# Shaping a nanobody against a bacterial AMMECR1 domain-containing protein

How can a binder cover greasy side chains while satisfying the charges and backbone groups between them? This site on a bacterial AMMECR1 domain-containing protein mixes all three, and burying a polar group without a partner costs energy. All structures and binding changes here are computed, not measured.

Target: MLNQEEQQKLLNICKQTVEEYIKNNNILDWQIDDQNLNAHMGAFVSIYNKKELRGCVGMIKPQKPLWQTICDIAIAAATEDNRFISIQKDELIDLTYEINVLSVPKKINNWQDIILGIHGVIIKKGFRSGVFLPGVAADTGWGLEEFLSQLCYQKADLPPDAYKNDPEVEISIFTTQIIK

Starting nanobody: EVQLLESGGGLVQPGGSLRLSCAASGRTSSIVAMGWFRQAPGKGREFVATIHLNEGPTYYGDSVKGRFTISRDNSKNTAYLQMNSLRAEDTAVYYCAASESPFFFTDSLNYYDYWGQGTQVTVSS

Predicted structure:
């Protein structure tokens, strides 16, 4: 878990990386000695313009230190979430950023052990995967079975009932630390 | 629609090298990433590498890290896979893939929208 100083530093890295890239087409390099910021943790970056989502990109299986992963996915959230046009220079003053740092996912044997609002969920079969962050249930109002059906169908390209009817499906849970 | 065409496969001795190419055509402006998967006989498709076209960040499967290098040309229409120190277990059909979507799972098949027909790589034992 990141302490408050580490959280503020990661948020600053995220913000300054996006701003420098948008303004100058330049990718900042950072000198980070902190052990937790150099750990290989998954993360998501969400960018908002006055409460409206402008991009959200994540990395579940990082191959880089957390601070570097944040740099990569922050630029992607700003410029490569093709649900949205790229962030423009004149928007920068209005942007807010949210970072979700993920615990190491834990495989579970029983989907009924999932606690909505607490657990993020990864569903996987072979090389098909999908993820919901913990907050998705509150945002949608779904109960557990609908939540898992939508995860299978919408995110993993699996049958809606795969979470309960397919023995090859693996379910993992994680928690997040939200930084904003 | 995007079409992907792989080239550069063939027969190579263990320890040798090959370079695969993947040329994208069609509506390529929507592509944000290109990658490689491989499928050995009787196995599912395994993630090999992906490259992010705008910034060039790269990601690799554990079995190829340090031996394979993914790159792209300046036009962003062609991705390359340089395969060094080849082993018998690298024998597979290599598929190029491309994505219009943000990366959450670089190693997941459902994150890639377009696929090539594949090119055979055979490492003789």
């Amino acid at each position: 878990m990141l302490n408050q100083e580490e959280q503020q530093k990661l948020l600053n890295i995220c913000k300054q990386t996006v701003e420098e890239y948008i303004k100058n087409n330049n990718i900042l390099d950072w000198q980070i000695d902190d052990q937790n910021l150099n750990a290989h943790m998954g993360a998501f970056v969400s960018i908002y313009n006055k409460k409206e989502l402008r991009g959200c990109v994540g990395m579940i299986k990082p191959q880089k230190p957390l601070w570097q992963t944040i740099c990569d996915i922050a630029i992607a959230a700003a410029t490569e979430d093709n649900r949205f046009i790229s962030i423009q220079k004149d928007e920068l003053i209005d942007l807010t950023y949210e970072i979700n740092v993920l615990s190491v996912p834990k495989k579970i044997n029983n989907w009924q052990d999932i606690i909505l609002g607490i657990h993020g969920v990864i569903i996987k079969k072979g090389f098909r995967s999908g993820v919901f962050l913990p907050g998705v249930a509150a945002d949608t109002g779904w109960g557990l079975e609908e939540f898992l059906s939508q995860l299978c169908y919408q995110k993993a390209d699996l049958p809606p009932d795969a979470y309960k009817n397919d023995p090859e499906v693996e379910i993992s849970i994680f928690t997040t630390q939200i930084i904003k | 629609e995007v079409q992907l065409l792989e080239s550069g496969g063939g027969l190579v001795q263990p320890g040798g090298s090959l370079r695969l190419s993947c040329a994208a055509s069609g509506r390529t402006s929507s592509i944000v990433a290109m990658g490689w998967f491989r499928q050995a006989p009787g196995k599912g498709r395994e993630f090999v590498a992906t490259i992010h076209l705008n910034e060039g960040p790269t990601y690799y499967g554990d079995s190829v890290k340090g031996r394979f290098t993914i790159s792209r040309d300046n036009s962003k229409n062609t991705a390359y896979l340089q395969m060094n120190s080849l082993r018998a277990e690298d024998t597979a059909v290599y598929y190029c893939a491309a994505s219009e979507s943000p990366f959450f799972f670089t190693d997941s098949l459902n994150y890639y929208d377009y696929w090539g027909q594949g090119t055979q790589v055979t490492v003789s034992s």

Numbering runs sequentially along each chain, not by an antibody scheme. Each round makes replacements in the incumbent, the best nanobody so far.

## 1. N110F

N110, in CDR3, touches target R128 and A156 and hydrogen-bonds to the backbone of target S129 and K155. Is N110F expected to keep, gain or lose binding?

Prediction: Likely to lose a great deal. No reliable pose emerges, probably because phenylalanine is bulky and cannot make the amide's hydrogen bonds. N110 stays.

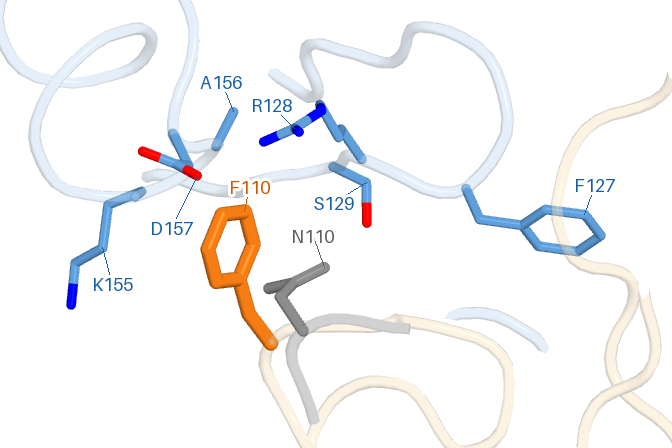
N110F near target R128, S129 and K155, with the old side chain gray, the new one orange and target residues blue. Throughout, dashed lines are the polar contacts of just the one model drawn; the description keeps to bonds found in a majority of the models.

## 2. F105E and N110W

F105, in CDR3, lies against target I60, I122 and S129 through V131, while binder N110 holds the target backbone. Is binding up, down or flat after F105E with N110W?

Prediction: Far down, so neither is kept. The complex cannot be placed confidently. A charge in a nonpolar patch, the missing amide or both could be responsible.

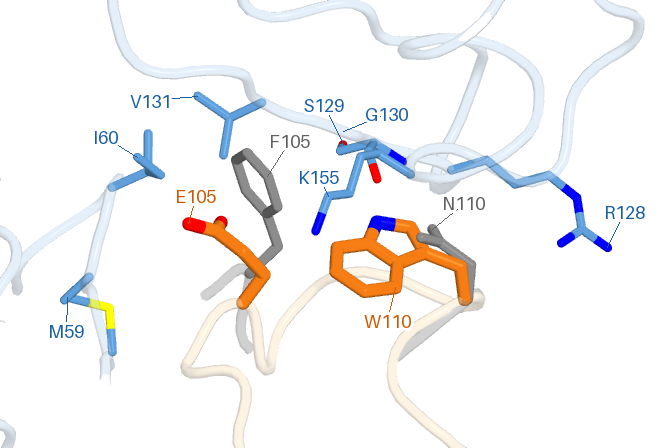
F105E and N110W, laid onto the earlier pose, near target I60, S129 and K155.

## 3. P57S and L109G

P57, in CDR2, touches target D72. L109, in CDR3, rests on target F127, and their backbones share a hydrogen bond. Is P57S with L109G a good or bad idea?

Prediction: Good; affinity rises, and both carry forward. S57 still touches target D72, and G109 keeps the backbone bond. Framework R45 now reaches target F127, while binder E55 leaves target Y21. Serine may suit its acidic neighbour, or glycine may make room, but their effects are not separated.

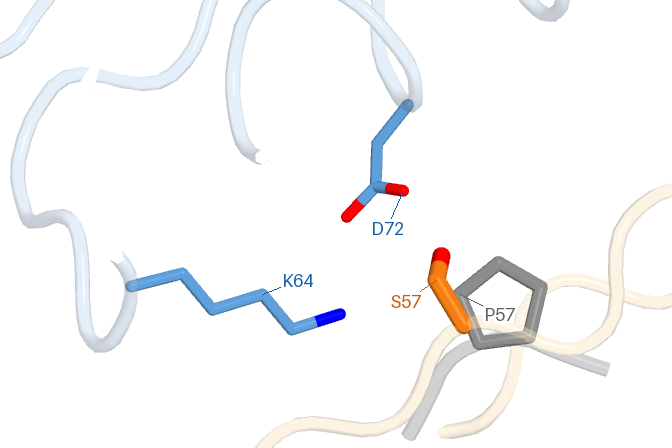
P57S beside target K64 and D72.

## 4. E55F

E55, in CDR2, touches target I75 and sits close to target E80. What affinity change is expected from E55F?

Prediction: A large increase, giving a new incumbent. F55 lies against target D72, although binder Y59 loses its hydrogen bond to that residue. The likely gain is relief of repulsion between two negative charges, helped by nonpolar packing.

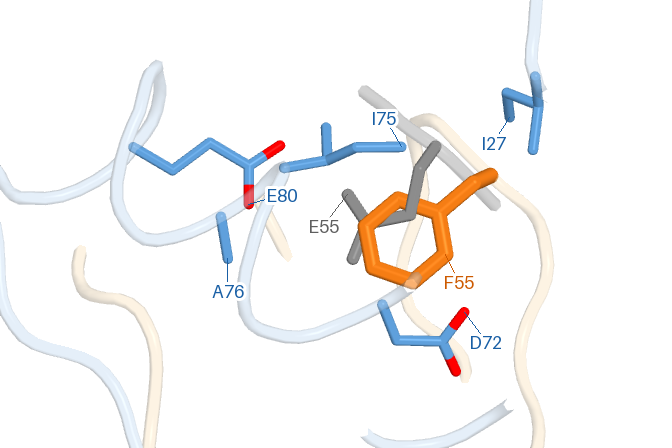
E55F beside target D72, I75 and E80.

## 5. V32N and Y59F

V32, in CDR1, touches target E80, and Y59, in CDR2, meets target M59 and Q63. Should we worry about V32N with Y59F?

Prediction: Yes, binding worsens sharply, and both are dropped. N32 still touches target E80, but F59 retains only target M59. Binder F104 also loses its contact with target G58 and its backbone bond to target I60. A shift in CDR3 may explain the loss, with either replacement a possible cause.

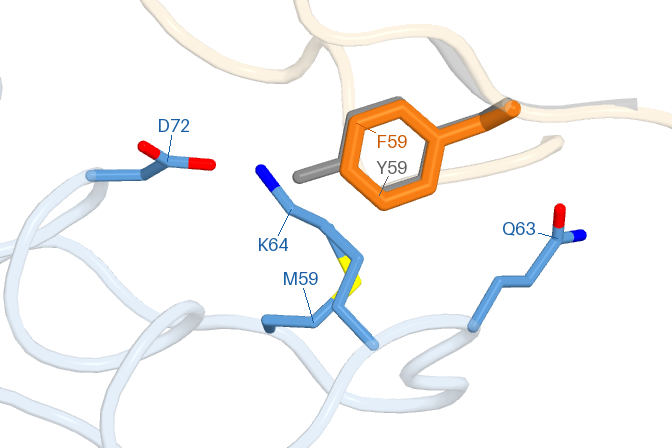
Y59F beside target M59 and Q63.

## 6. G109F and N110M

G109 bonds to the backbone of target F127. N110 touches target R128 and bonds to the backbone of target S129 and K155. Would G109F with N110M keep, gain or lose binding?

Prediction: Likely a heavy loss, so the incumbent stands. There is no trustworthy pose to inspect. Methionine cannot reproduce the amide's bonds, and the added ring might crowd the loop.

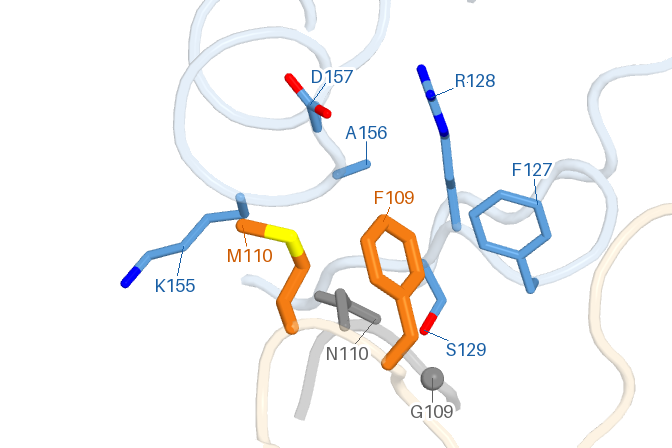
G109F and N110M near target F127, S129 and K155.

## 7. F104Q and F105L

F104, in CDR3, contacts target F44, V57 and G58 and pairs with the backbone of target I60. F105 covers target I60, I122 and S129 through V131. Up, down or flat after F104Q with F105L?

Prediction: Binding goes up, and both join the incumbent. Q104 keeps target F44 and the backbone bond, while L105 gives up only target I122. Binder P102 gains target A76, and binder S108 gains bonds to the backbone of target F127 and S129. Smaller side chains may let the loop settle better.

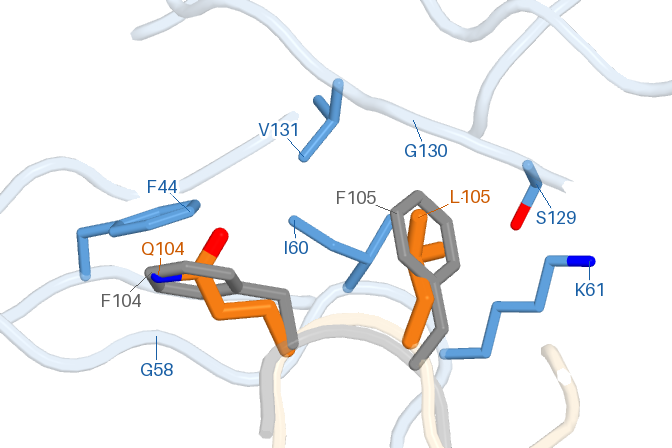
F104Q and F105L among target F44, I60 and V131.

## 8. Q104F

Q104 touches target F44 and bonds to target I60 through its backbone. How should affinity change with Q104F?

Prediction: A decrease, so Q104 stays. The restored ring keeps those contacts, and the residue adds packing and a backbone bond with target G58. Glutamine is thus favored alongside binder L105, though the contacts do not explain why.

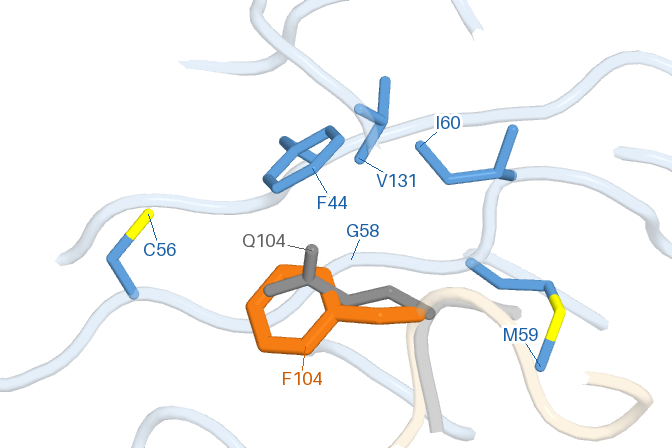
Q104F beside target F44, G58 and I60.

## 9. Q104Y

The same glutamine remains against target F44, its backbone paired with target I60. Is Q104Y cause for concern?

Prediction: Yes, binding weakens, and the incumbent is unchanged. Y104 adds contacts with target V57 and G58 and a hydrogen bond to the backbone of target C56. Both aromatics touch more yet fare worse, perhaps because a ring is costly to accommodate here.

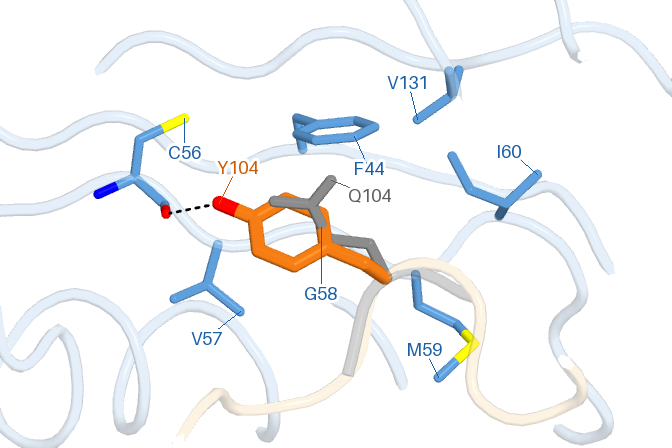
Q104Y beside target F44, C56 and V57.

## 10. F55H

In the incumbent, F55 rests on target I75. Is F55H likely to keep, gain or lose binding?

Prediction: Likely to lose it in part, so histidine is not kept. H55 contacts target D72 instead of I75, suggesting that a polar ring serves this hydrophobic spot less well.

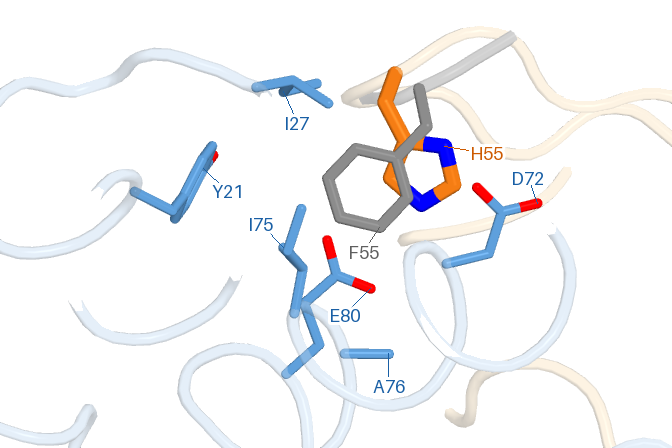
F55H beside target D72 and I75.

## 11. V32K

V32 sits against the acidic target residue E80. Does V32K send binding up, down or nowhere?

Prediction: Essentially flat, and V32 stays. K32 touches target E80 without forming a salt bridge. Binder E100 gains a backbone bond to target N82, while binder S108 loses its bonds to the target backbone, so small changes may cancel.

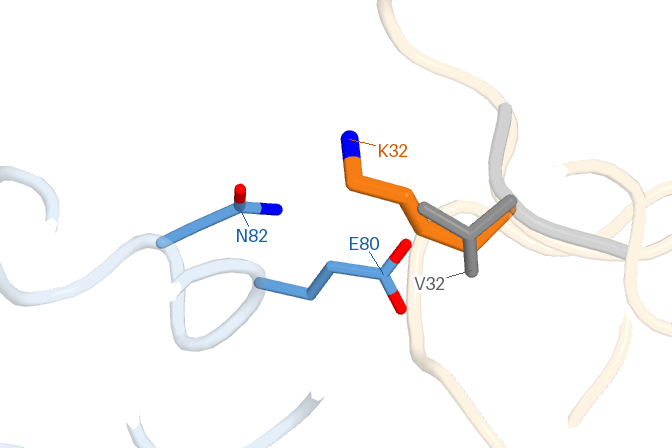
V32K beside target E80 and N82.

## 12. L105I and N110V

L105 covers target I60 and S129 through V131, and N110 bonds to the backbone of target S129 and K155. L105I with N110V: good idea or bad?

Prediction: Bad; binding drops steeply, and neither survives. The binding geometry is left uncertain. Valine lacks the amide, as in earlier losses at this position, although isoleucine's different branching may contribute.

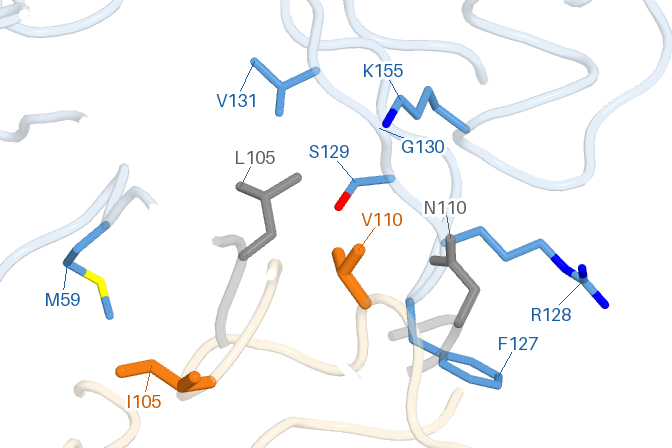
L105I and N110V, laid onto the earlier pose, near target S129, V131 and K155.

## 13. S108G

S108, in CDR3, hydrogen-bonds to target S129 and to the backbone of target F127 and S129. What is the expected effect of S108G on affinity?

Prediction: A decrease, so serine remains. G108 only grazes those residues. A new salt bridge from binder D107 to target K124 apparently cannot make up for the missing hydroxyl.

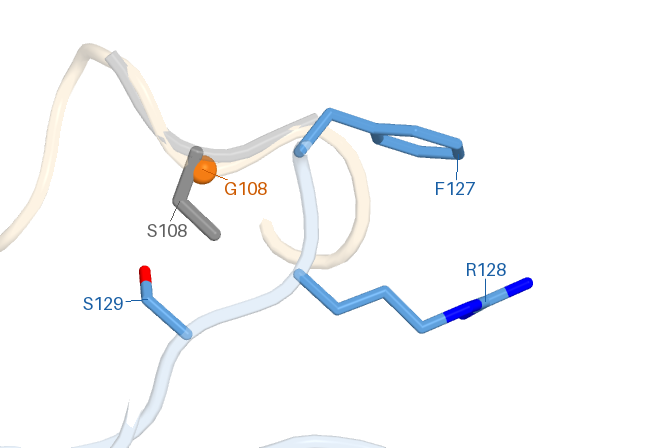
S108G beside target F127 and S129.

## 14. F55I

F55 leans on I75 in a target helix. Should we fear for binding with F55I?

Prediction: No, it should improve, and I55 carries forward. It contacts both target D72 and I75, so a compact, branched side chain may fit the helix better. The gain comes despite binder P102 leaving target E80 and binder S108 losing its bonds to the target backbone.

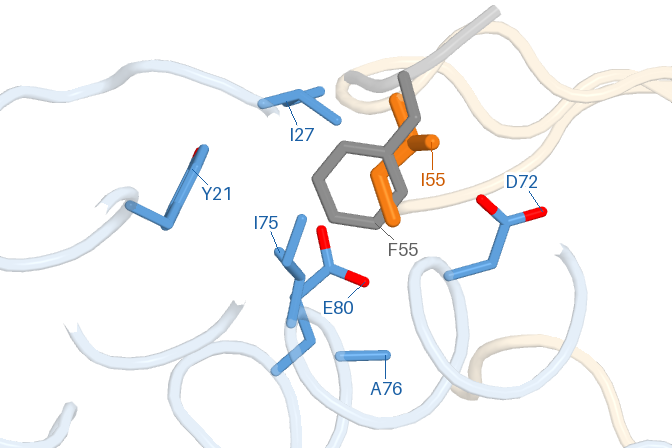
F55I beside target D72 and I75.

## 15. T106Y

T106, in CDR3, only brushes target M59. Should T106Y keep, gain or lose binding?

Prediction: Likely to keep it about level, so T106 stays. Y106 lies against target M59 and K61 and hydrogen-bonds to target Q63 and the K61 backbone. The cost of stripping water from these groups may offset the new contacts.

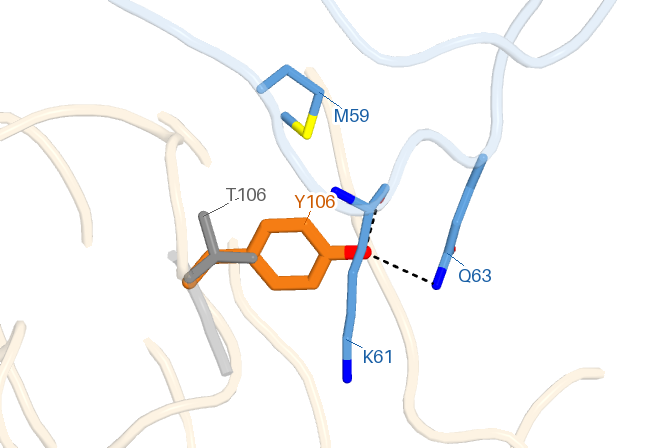
T106Y beside target M59, K61 and Q63.

## What this target wants

The best design comes from round 14 and carries E55I, P57S, F104Q, F105L and L109G. It is predicted to bind far better than the start, with a confidently modelled interface.

Final nanobody: EVQLLESGGGLVQPGGSLRLSCAASGRTSSIVAMGWFRQAPGKGREFVATIHLNIGSTYYGDSVKGRFTISRDNSKNTAYLQMNSLRAEDTAVYYCAASESPFQLTDSGNYYDYWGQGTQVTVSS

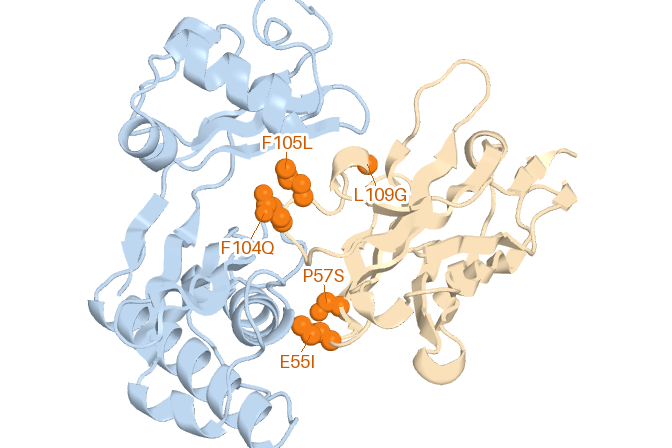
The final complex, with the target pale blue, the binder pale orange and side chains that differ from the start as orange spheres.

The predictions favor a CDR3 that hydrogen-bonds to the target backbone: Q104 with target G58 and I60, G109 with target F127, and N110 with target S129 and K155. Binder S108 offers a hydroxyl to target S129, binder P102, F103 and L105 supply nonpolar packing, and binder D107 forms a salt bridge with target K61.

In CDR2, they favor a nonpolar residue at 55, with isoleucine the best of those tried. Nearby, binder S57 bonds to target K64 and D72, binder H52 bonds to target E80, and binder Y59 covers target M59 and Q63.

They argue against glutamate or histidine at binder position 55, aromatic rings at 104 and glycine at 108. Above all, they favor keeping N110, since every variant lacking it fares far worse. Extra contacts alone do not ensure stronger predicted binding.